# Fitting an antibody to a bacterial DUF1871 protein

A helical tyrosine, in a site rich in acidic side chains, is the landmark of this target, a DUF1871 domain-containing protein from Bacilli. The binder is an antibody Fv. All structures and changes in binding described here are computed, and none is measured.

Target: MNQMDNIEMNQKCVHLLEQWDPFSYGTDSYSTETADVVAALQNIDDPTTLAKVIQRVYEYSFEQWIPFEQCVAIAYKLIAVKFEAKCII

Starting binder: VH: EVQLVESGGGLVQPKGSLKLSCAASGFTFDDYIENWVRQAPGKGLEWVARIRDKSKNYATYYADSVKDRFTISRDDSQSMLYLQMNNLKTEDTAMYYCVRHPAGIYFFLSGGGVDYWGQGTLVTVSA VL: DIQMTQSTSSLSASLGDRVTISCRASQDVRDFLNWYQQKPDGTVKVLIYYASKLQSGVPSRFSGSGSGTDYSLTISNLEQEDIATYFCQQVRISSSTFGGGTKLEIK

Predicted complex (target, then binder):
């Protein structure tokens, strides 16, 4: 298997966030939020820290917040993709 | 570089109407939230209206003081922001600024960009 | 709506001074708060966003702090060009209200 580069990691994370659809607005309703979260992911390795970022990003955009547990769940998925990209064999 | 240029201000009588324009250039207009902010002579800044980007279905928001009298709109193909002002009152006299805001807030590269303010256009509502 | 209060409407200080401008929100704004500088000619620029993040190109003598309902802008080593009016704005909700402003003058 070829190593996952940063472009492929970002694309997978964008897809995960688009499919997450936390407000049921449809998968194409979150382009700004997914960009913000993927940018934040570059420098965050801790899922709890990333979850706080996710909550605030969506709160800024929609003036509603997502329960923290849901933000933690998606944060773990994103961090898993990030660590898969770093584990090159 | 980035420019926001307001126009359409002028002198108008109470109960009159006026339409302001803001021409944007030097950035991808579609990716930004657009606002009108006003400043009455000798007073502070007052947010007037906001229109969201396409990803938020161009949702609009208004200050209570202008609700039902003002309509914000945008034309992404021409990179234009508008404010239709109806039933004008003397308290609407102000400098009106076009202000872009980033569509997202993120902690690191703030690439959603810098808030940018136009030079303003003066609206005077006087009998 | 969220009301923003800047309790000091004007402030006079000397070159080289450290000044702090306060901003209080009527409810928690969760760090969604910006600081703006309006020069005497009317031009406005952002100094600080997200309560404490310095905008690119803004001198490091400007800093933002606070949380919840209480926020501050600090200017260290005051310079002549810092003569301006400073506004806070909450951007937590779309009705993004401003504080009343604090006019800074240098003696």
């Amino acid at each position: 298997m070829n190593q996952m580069d940063n472009i492929e990691m970002n694309q997978k994370c964008v897809h995960l966030l688009e499919q997450w659809d936390p407000f049921s607005y449809g998968t194409d309703s979150y382009s700004t939020e997914t960009a913000d979260v993927v940018a934040a992911l570059q420098n965050i390795d801790d899922p709890t820290t990333l979850a706080k970022v996710i909550q605030r990003v969506y709160e800024y955009s929609f003036e509603q917040w997502i329960p923290f547990e849901q933000c933690v769940a998606i944060a773990y998925k994103l961090i898993a993709v990030k660590f898969e990209a770093k584990c090159i064999i | 570089e980035v420019q926001l240029v307001e126009s359409g201000g002028g002198l108008v009588q109470p109960k009159g109407s006026l339409k302001l324009s803001c021409a944007a250039s030097g950035f991808t207009f579609d990716d930004y939230i657009e606002n009108w902010v006003r400043q009455a002579p000798g007073k502070g800044l007052e947010w007037v209206a906001r229109i969201r980007d396409k990803s938020k279905n161009y949702a609009t928001y208004y200050a209570d003081s202008v609700k039902d009298r003002f309509t914000i709109s945008r034309d992404d193909s021409q990179s234009m922001l508008y404010l239709q002002m109806n039933n004008l009152k003397t308290e609407d006299t102000a400098m009106y600024y076009c202000v872009r805001h980033p569509a997202g807030i993120y902690f690191f590269l703030s690439g959603g960009g810098v808030d940018y303010w136009g030079q303003g256009t003066l609206v005077t509502v006087s009998a | 709506d969220i009301q923003m209060t800047q309790s000091t409407s004007s402030l006079s200080a000397s070159l080289g001074d450290r000044v702090t401008i306060s901003c209080r929100a009527s409810q928690d704004v969760r760090d969604f708060l910006n600081w703006y500088q309006q020069k005497p000619d009317g031009t406005v620029k952002v100094l600080i966003y997200y309560a404490s993040k310095l905008q690119s190109g803004v001198p490091s003598r400007f800093s933002g702090s606070g949380s919840g309902t209480d926020y501050s802008l600090t200017i260290s080593n005051l310079e002549q060009e810092d003569i301006a009016t400073y506004f806070c704005q909450q951007v937590r909700i779309s009705s993004s209200t401003f504080g009343g402003g604090t006019k800074l003058e240098i003696k």

The prefixes H: and L: mark the heavy and light chains, each numbered sequentially, and unprefixed residues are the target's. That tyrosine is Y60. Initially, CDR-H3 meets Y60 and D36, CDR-H2 reaches E33, S61 and F62, and the light chain covers R56, E59, Y60, E63 and W65. Each variant is built on, and compared with, the best design so far.

## H:A103S and L:D31Q

H:A103 in CDR-H3 grazes T32, Y60 and S61, while L:D31 in CDR-L1 grazes R56. What do serine and glutamine do here?

The variant is a poorer predicted binder and is dropped. Its placement is too uncertain to read contacts from, leaving the cause open.

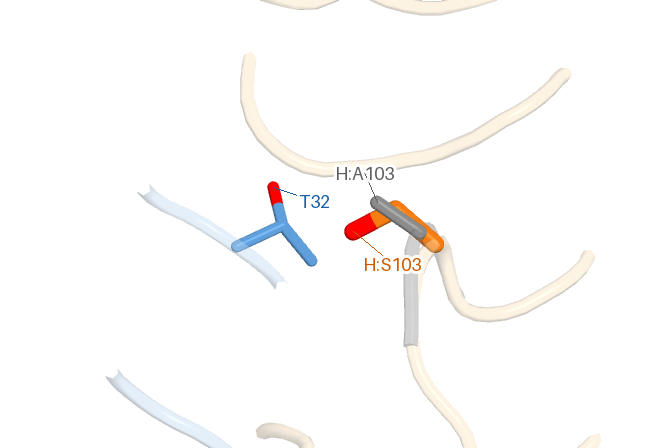
H:A103S near T32, with the old side chain gray, the new one orange and target residues blue. Only one of the repeated predictions is pictured each time, with dashes for its possible hydrogen bonds; the text goes by what most predictions agree on, which may be fewer bonds.

## H:I105L and H:F108W

In CDR-H3, H:I105 rests against Y60 and hydrogen-bonds to D36 through its backbone. H:F108 has no lasting contact. How do an isomer and a larger ring fare?

They come out far ahead in the prediction, and both are kept. H:L105 retains those contacts and adds R56 and V57, while H:W108 meets Y60. Hydrogen bonds also appear from H:H101 to Y60 and from H:D53 and H:S55 to T32. Fuller burial of Y60 is a plausible reason.

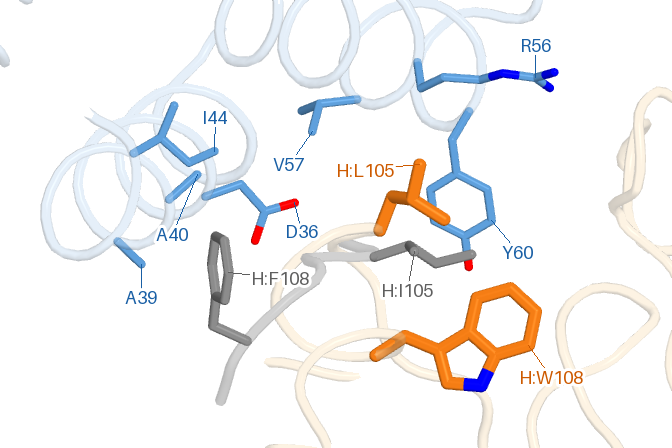
H:I105L and H:F108W with D36, R56, V57 and Y60.

## L:R30Q and L:Y50Q

L:R30 in CDR-L1 forms a salt bridge with E59, lies against R56 and W65, and makes a backbone hydrogen bond to R56. L:Y50 in CDR-L2 skims R56. Can glutamines take over?

The predicted effect is strongly negative, so neither stays. L:Q30 keeps the backbone bond and hydrogen-bonds to Q55, but the salt bridge and packing go. L:Q50 makes no lasting contact. The recently gained heavy-chain hydrogen bonds vanish too, suggesting a wider shift.

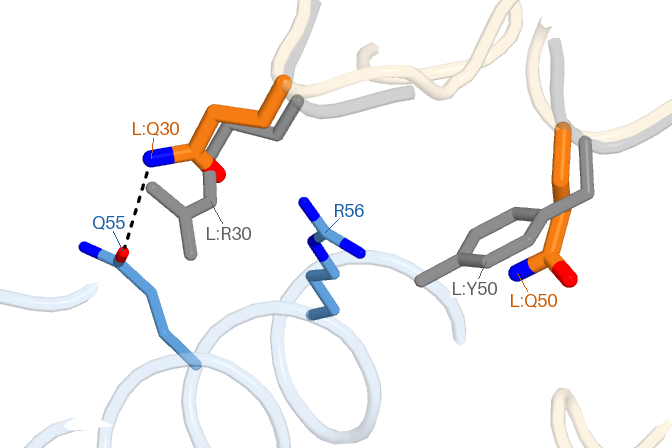
L:R30Q and L:Y50Q near Q55 and R56, with the old binder laid onto the new pose.

## H:I33Y and H:A103K

H:I33 in CDR-H1 just brushes Y60, and H:A103 sits loosely by T32. What comes of larger side chains?

This variant is superior by the score and becomes the best design so far. H:Y33 still only brushes Y60, whereas H:K103 settles against T32, and H:D53 loses its bond there. Lysine's long, flexible chain may suit this acidic neighbourhood, though the tyrosine could also contribute.

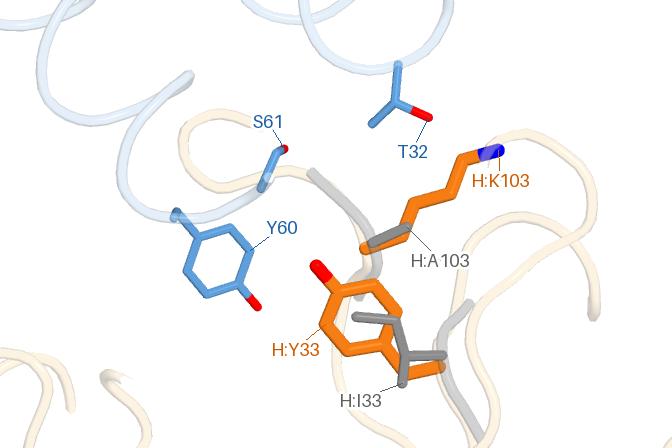
H:A103K and H:I33Y with T32, Y60 and S61.

## H:R52P and H:P102F

H:R52 in CDR-H2 hydrogen-bonds to the backbone of S61, and the backbone of H:P102 in CDR-H3 bonds to Y60. What if one loop gains a proline and the other loses one?

The result is a much poorer predicted binder, which is discarded. H:F102 keeps its bond, but H:P52 cannot donate one, and H:S55 lets go of T32. Lost bonds and altered loop shapes are both likely costs.

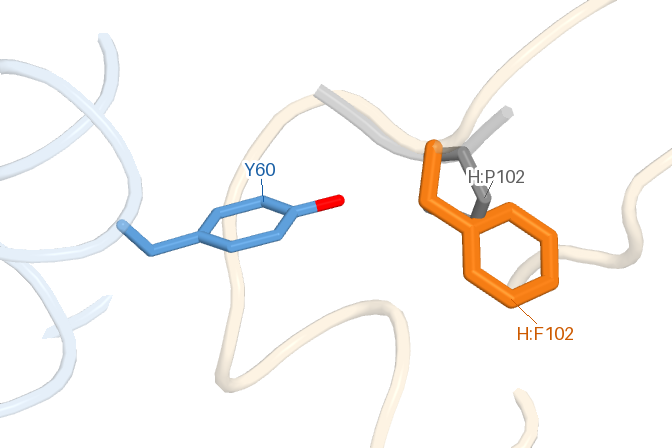
H:P102F beside Y60.

## H:K103W and H:F107Y

H:K103 lies against T32, and H:F107 bonds to D36 through its backbone. How does CDR-H3 take an indole and an added hydroxyl?

The pair falls far behind in the prediction and is set aside. No reliable binding geometry emerges, so crowding by tryptophan is only a guess.

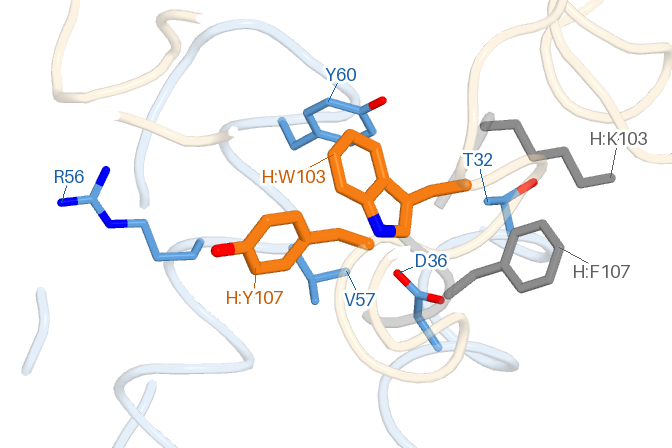
H:K103W and H:F107Y near T32, D36 and Y60, with the variant laid onto the earlier design's pose.

## H:G104L and L:V91F

H:G104 only skims T32, D36 and Y60, and L:V91 in CDR-L3 has no lasting contact. What does added hydrophobic bulk do?

The predicted effect is positive, and both mutations carry forward. H:L104 covers T32 and D36, and L:F91 meets Y60 as H:W108 eases away. H:Y106 shifts toward V53. The new side chains probably fill vacant space.

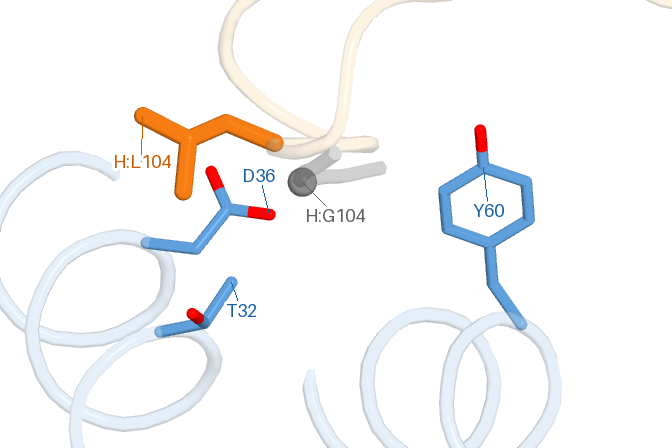
H:G104L with T32, D36 and Y60.

## H:F107E and H:D115I

H:F107 offers D36 a backbone bond, while H:D115, at the base of CDR-H3, has no lasting target contact. What happens when the loop's negative charge moves?

The variant is a better predicted binder and becomes the best design so far. H:E107 keeps the backbone bond despite bringing like charge near D36, and H:I115 stays off the target. The contacts do not explain the gain.

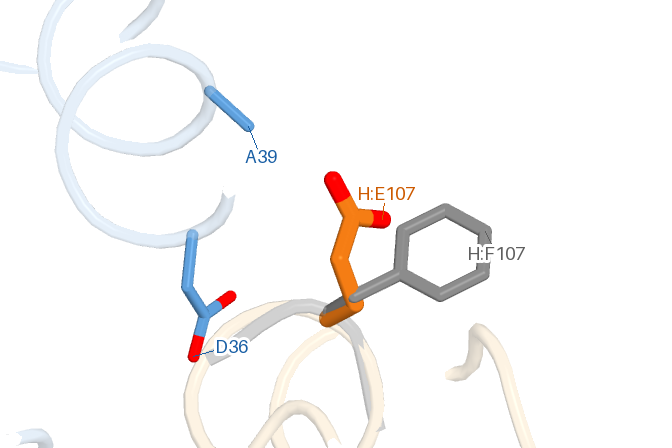
H:F107E near D36 and A39.

## H:Y106W and L:F91R

H:Y106 now covers A39, A40 and V53, with a backbone bond to D36. L:F91 leans on Y60. How do tryptophan and arginine compare?

They are inferior by the score and are dropped. H:W106 extends its reach to I44, but L:R91 only grazes Y60 and E63, and L:I93 leaves E63. Losing the ring beside Y60 may outweigh the extra coverage.

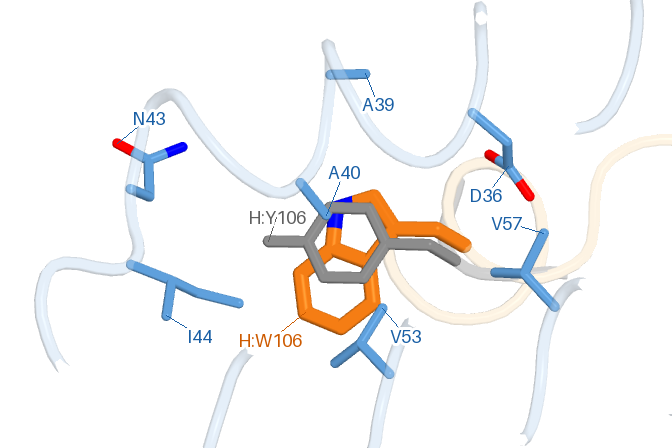
H:Y106W with A39, A40, I44 and V53.

## H:L104Y and L:F91Y

H:L104 covers T32 and D36, and L:F91 touches Y60. Does tyrosine at both positions matter?

The prediction is about level, so the best design so far stands. Both tyrosines keep those contacts, and H:W108 returns to Y60. The hydroxyls find no target hydrogen bond, which may be why little changes.

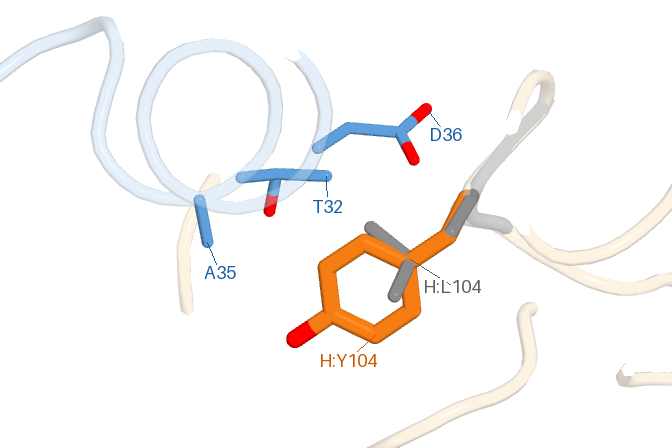
H:L104Y with T32, A35 and D36.

## H:S55N and L:S94R

H:S55 in CDR-H2 hydrogen-bonds to T32. L:S94 in CDR-L3 holds E63 through both backbone and side chain. What do longer polar residues bring?

The predicted effect is roughly neutral, and neither is adopted. L:R94 keeps the backbone bond and forms a salt bridge with E63, but H:N55 loses the T32 bond and H:K56 leaves F62. Gains and losses may cancel.

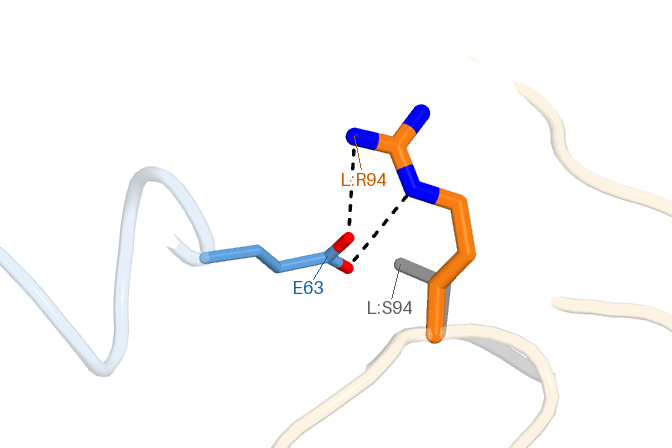
L:S94R beside E63.

## H:W108V and L:F32N

H:W108 only brushes Y60 at this stage, while L:F32 in CDR-L1 lies against E59 and Y60. Will smaller residues serve?

The variant is far inferior by the score and is discarded. Neither replacement reaches Y60, and L:R30 loses its hold on R56, although L:D31 gains a salt bridge there. The rings probably enclose Y60 and support neighbouring loops.

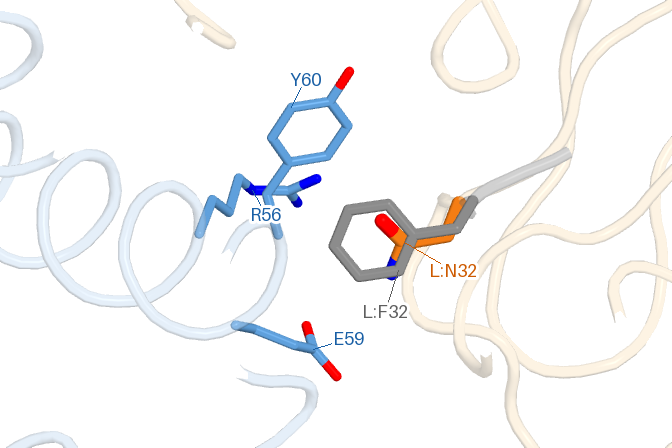
L:F32N with R56, E59 and Y60.

## H:K103R and L:R30T

H:K103 rests on T32, and L:R30 spans R56 and E59. How do arginine and threonine behave in their places?

They come out behind in the prediction and are not kept. H:R103 hydrogen-bonds to T32, while L:T30 retains the R56 contacts and trades the E59 salt bridge for a hydrogen bond. That trade, or L:I93 leaving E63, could account for the decline.

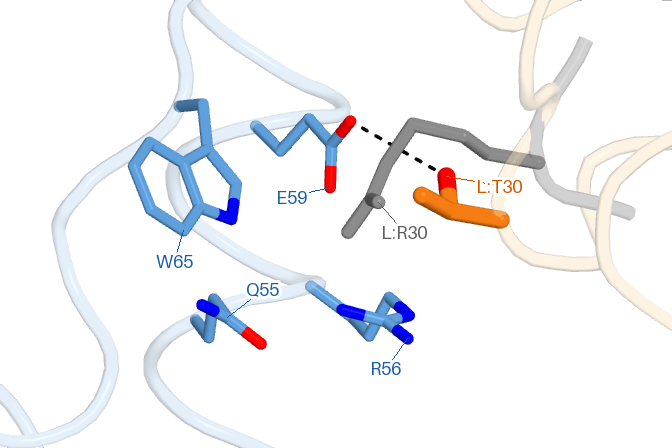
L:R30T with Q55, R56, E59 and W65.

## H:Y106K and L:S94Y

H:Y106 occupies the patch formed by A39, A40 and V53, and L:S94 hydrogen-bonds to E63. What follows when one position loses a ring and the other gains one?

This is a far poorer predicted binder, and it is dropped. H:K106 touches only A39 of the patch, and L:Y94 loses the side-chain bond to E63. H:E107 also releases D36, and L:F91 leaves Y60. Lysine is probably a poor match for that nonpolar surface.

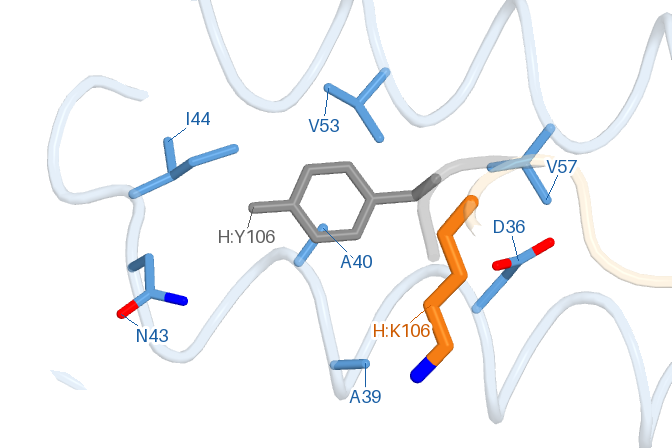
H:Y106K with D36, A39, A40 and V53.

## L:F91L and L:I93R

In CDR-L3, L:F91 sits against Y60 and L:I93 against E63. What do leucine and a positive charge offer?

The predicted effect is negative, so both are left out. L:L91 loses Y60, and L:R93 merely skims E63 without forming a salt bridge. H:Y33 and H:W108 close in on Y60, apparently without compensating.

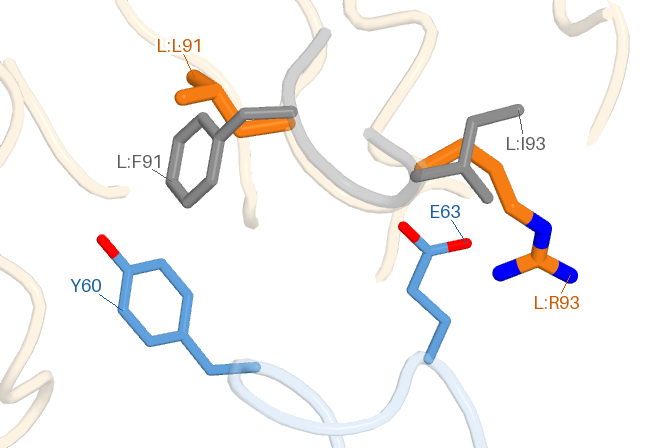
L:F91L and L:I93R with Y60 and E63.

## H:L104F and L:R30P

H:L104 covers T32 and D36, while L:R30 supplies a salt bridge to E59 and a backbone bond to R56. How do phenylalanine and proline fare?

The variant is about even in the prediction and is not adopted. H:F104 keeps its contacts, but L:P30 retains only the backbone bond. L:I93 gains contacts with Y60, S61 and E63, perhaps offsetting the loss. The salt bridge thus seems dispensable in some settings.

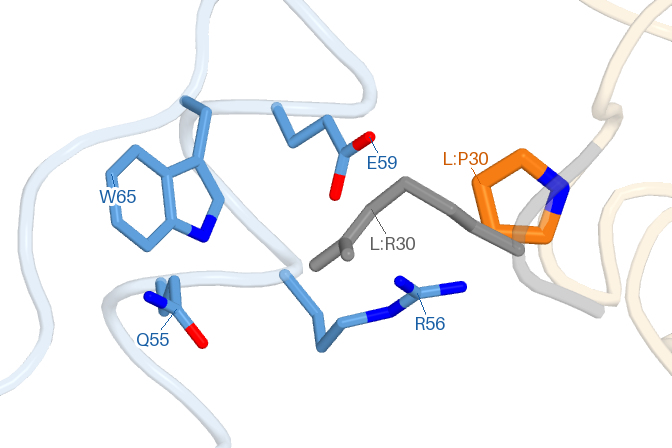
L:R30P with Q55, R56, E59 and W65.

## The resulting design

The overall best carries H:I33Y, H:A103K, H:G104L, H:I105L, H:F107E, H:F108W, H:D115I and L:V91F. It is a far better predicted binder than the start, with a confidently modelled interface.

Final binder: VH: EVQLVESGGGLVQPKGSLKLSCAASGFTFDDYYENWVRQAPGKGLEWVARIRDKSKNYATYYADSVKDRFTISRDDSQSMLYLQMNNLKTEDTAMYYCVRHPKLLYEWLSGGGVIYWGQGTLVTVSA VL: DIQMTQSTSSLSASLGDRVTISCRASQDVRDFLNWYQQKPDGTVKVLIYYASKLQSGVPSRFSGSGSGTDYSLTISNLEQEDIATYFCQQFRISSSTFGGGTKLEIK

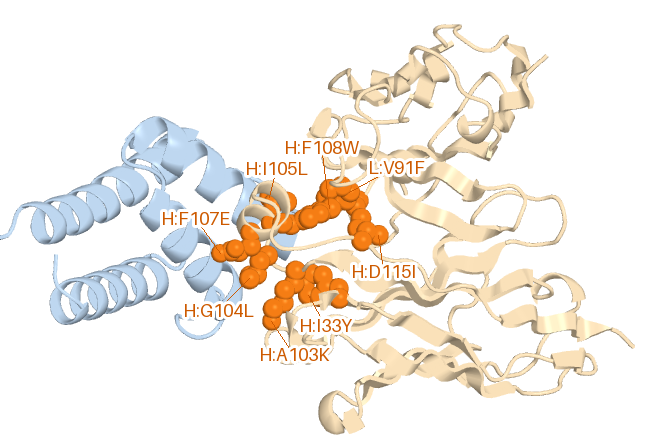
The whole complex, with the target pale blue, the binder pale orange and side chains that differ from the start as orange spheres.

## What this target wants

Mutations came in pairs, so these preferences are inferences. Above all, the predictions favor enclosing Y60, with leucine at H:105, aromatic rings at L:32, L:91 and H:108, and hydrogen bonds from H:H101 and the H:P102 backbone.

Around T32 and D36, they favor lysine at H:103, leucine or an aromatic at H:104, and backbone bonds from H:105 through H:107 to D36. The patch of A39, A40 and V53 suits an aromatic at H:106.

At the polar rim, the favored design pairs H:R52 with the S61 backbone, H:K56 with E33, L:R30 with E59 and R56, and L:S94 with E63.

The predictions argue against removing rings around Y60, putting lysine on the nonpolar patch, or relocating prolines in the heavy-chain loops. Despite the site's acidity, none of the variants introducing arginine improves predicted binding.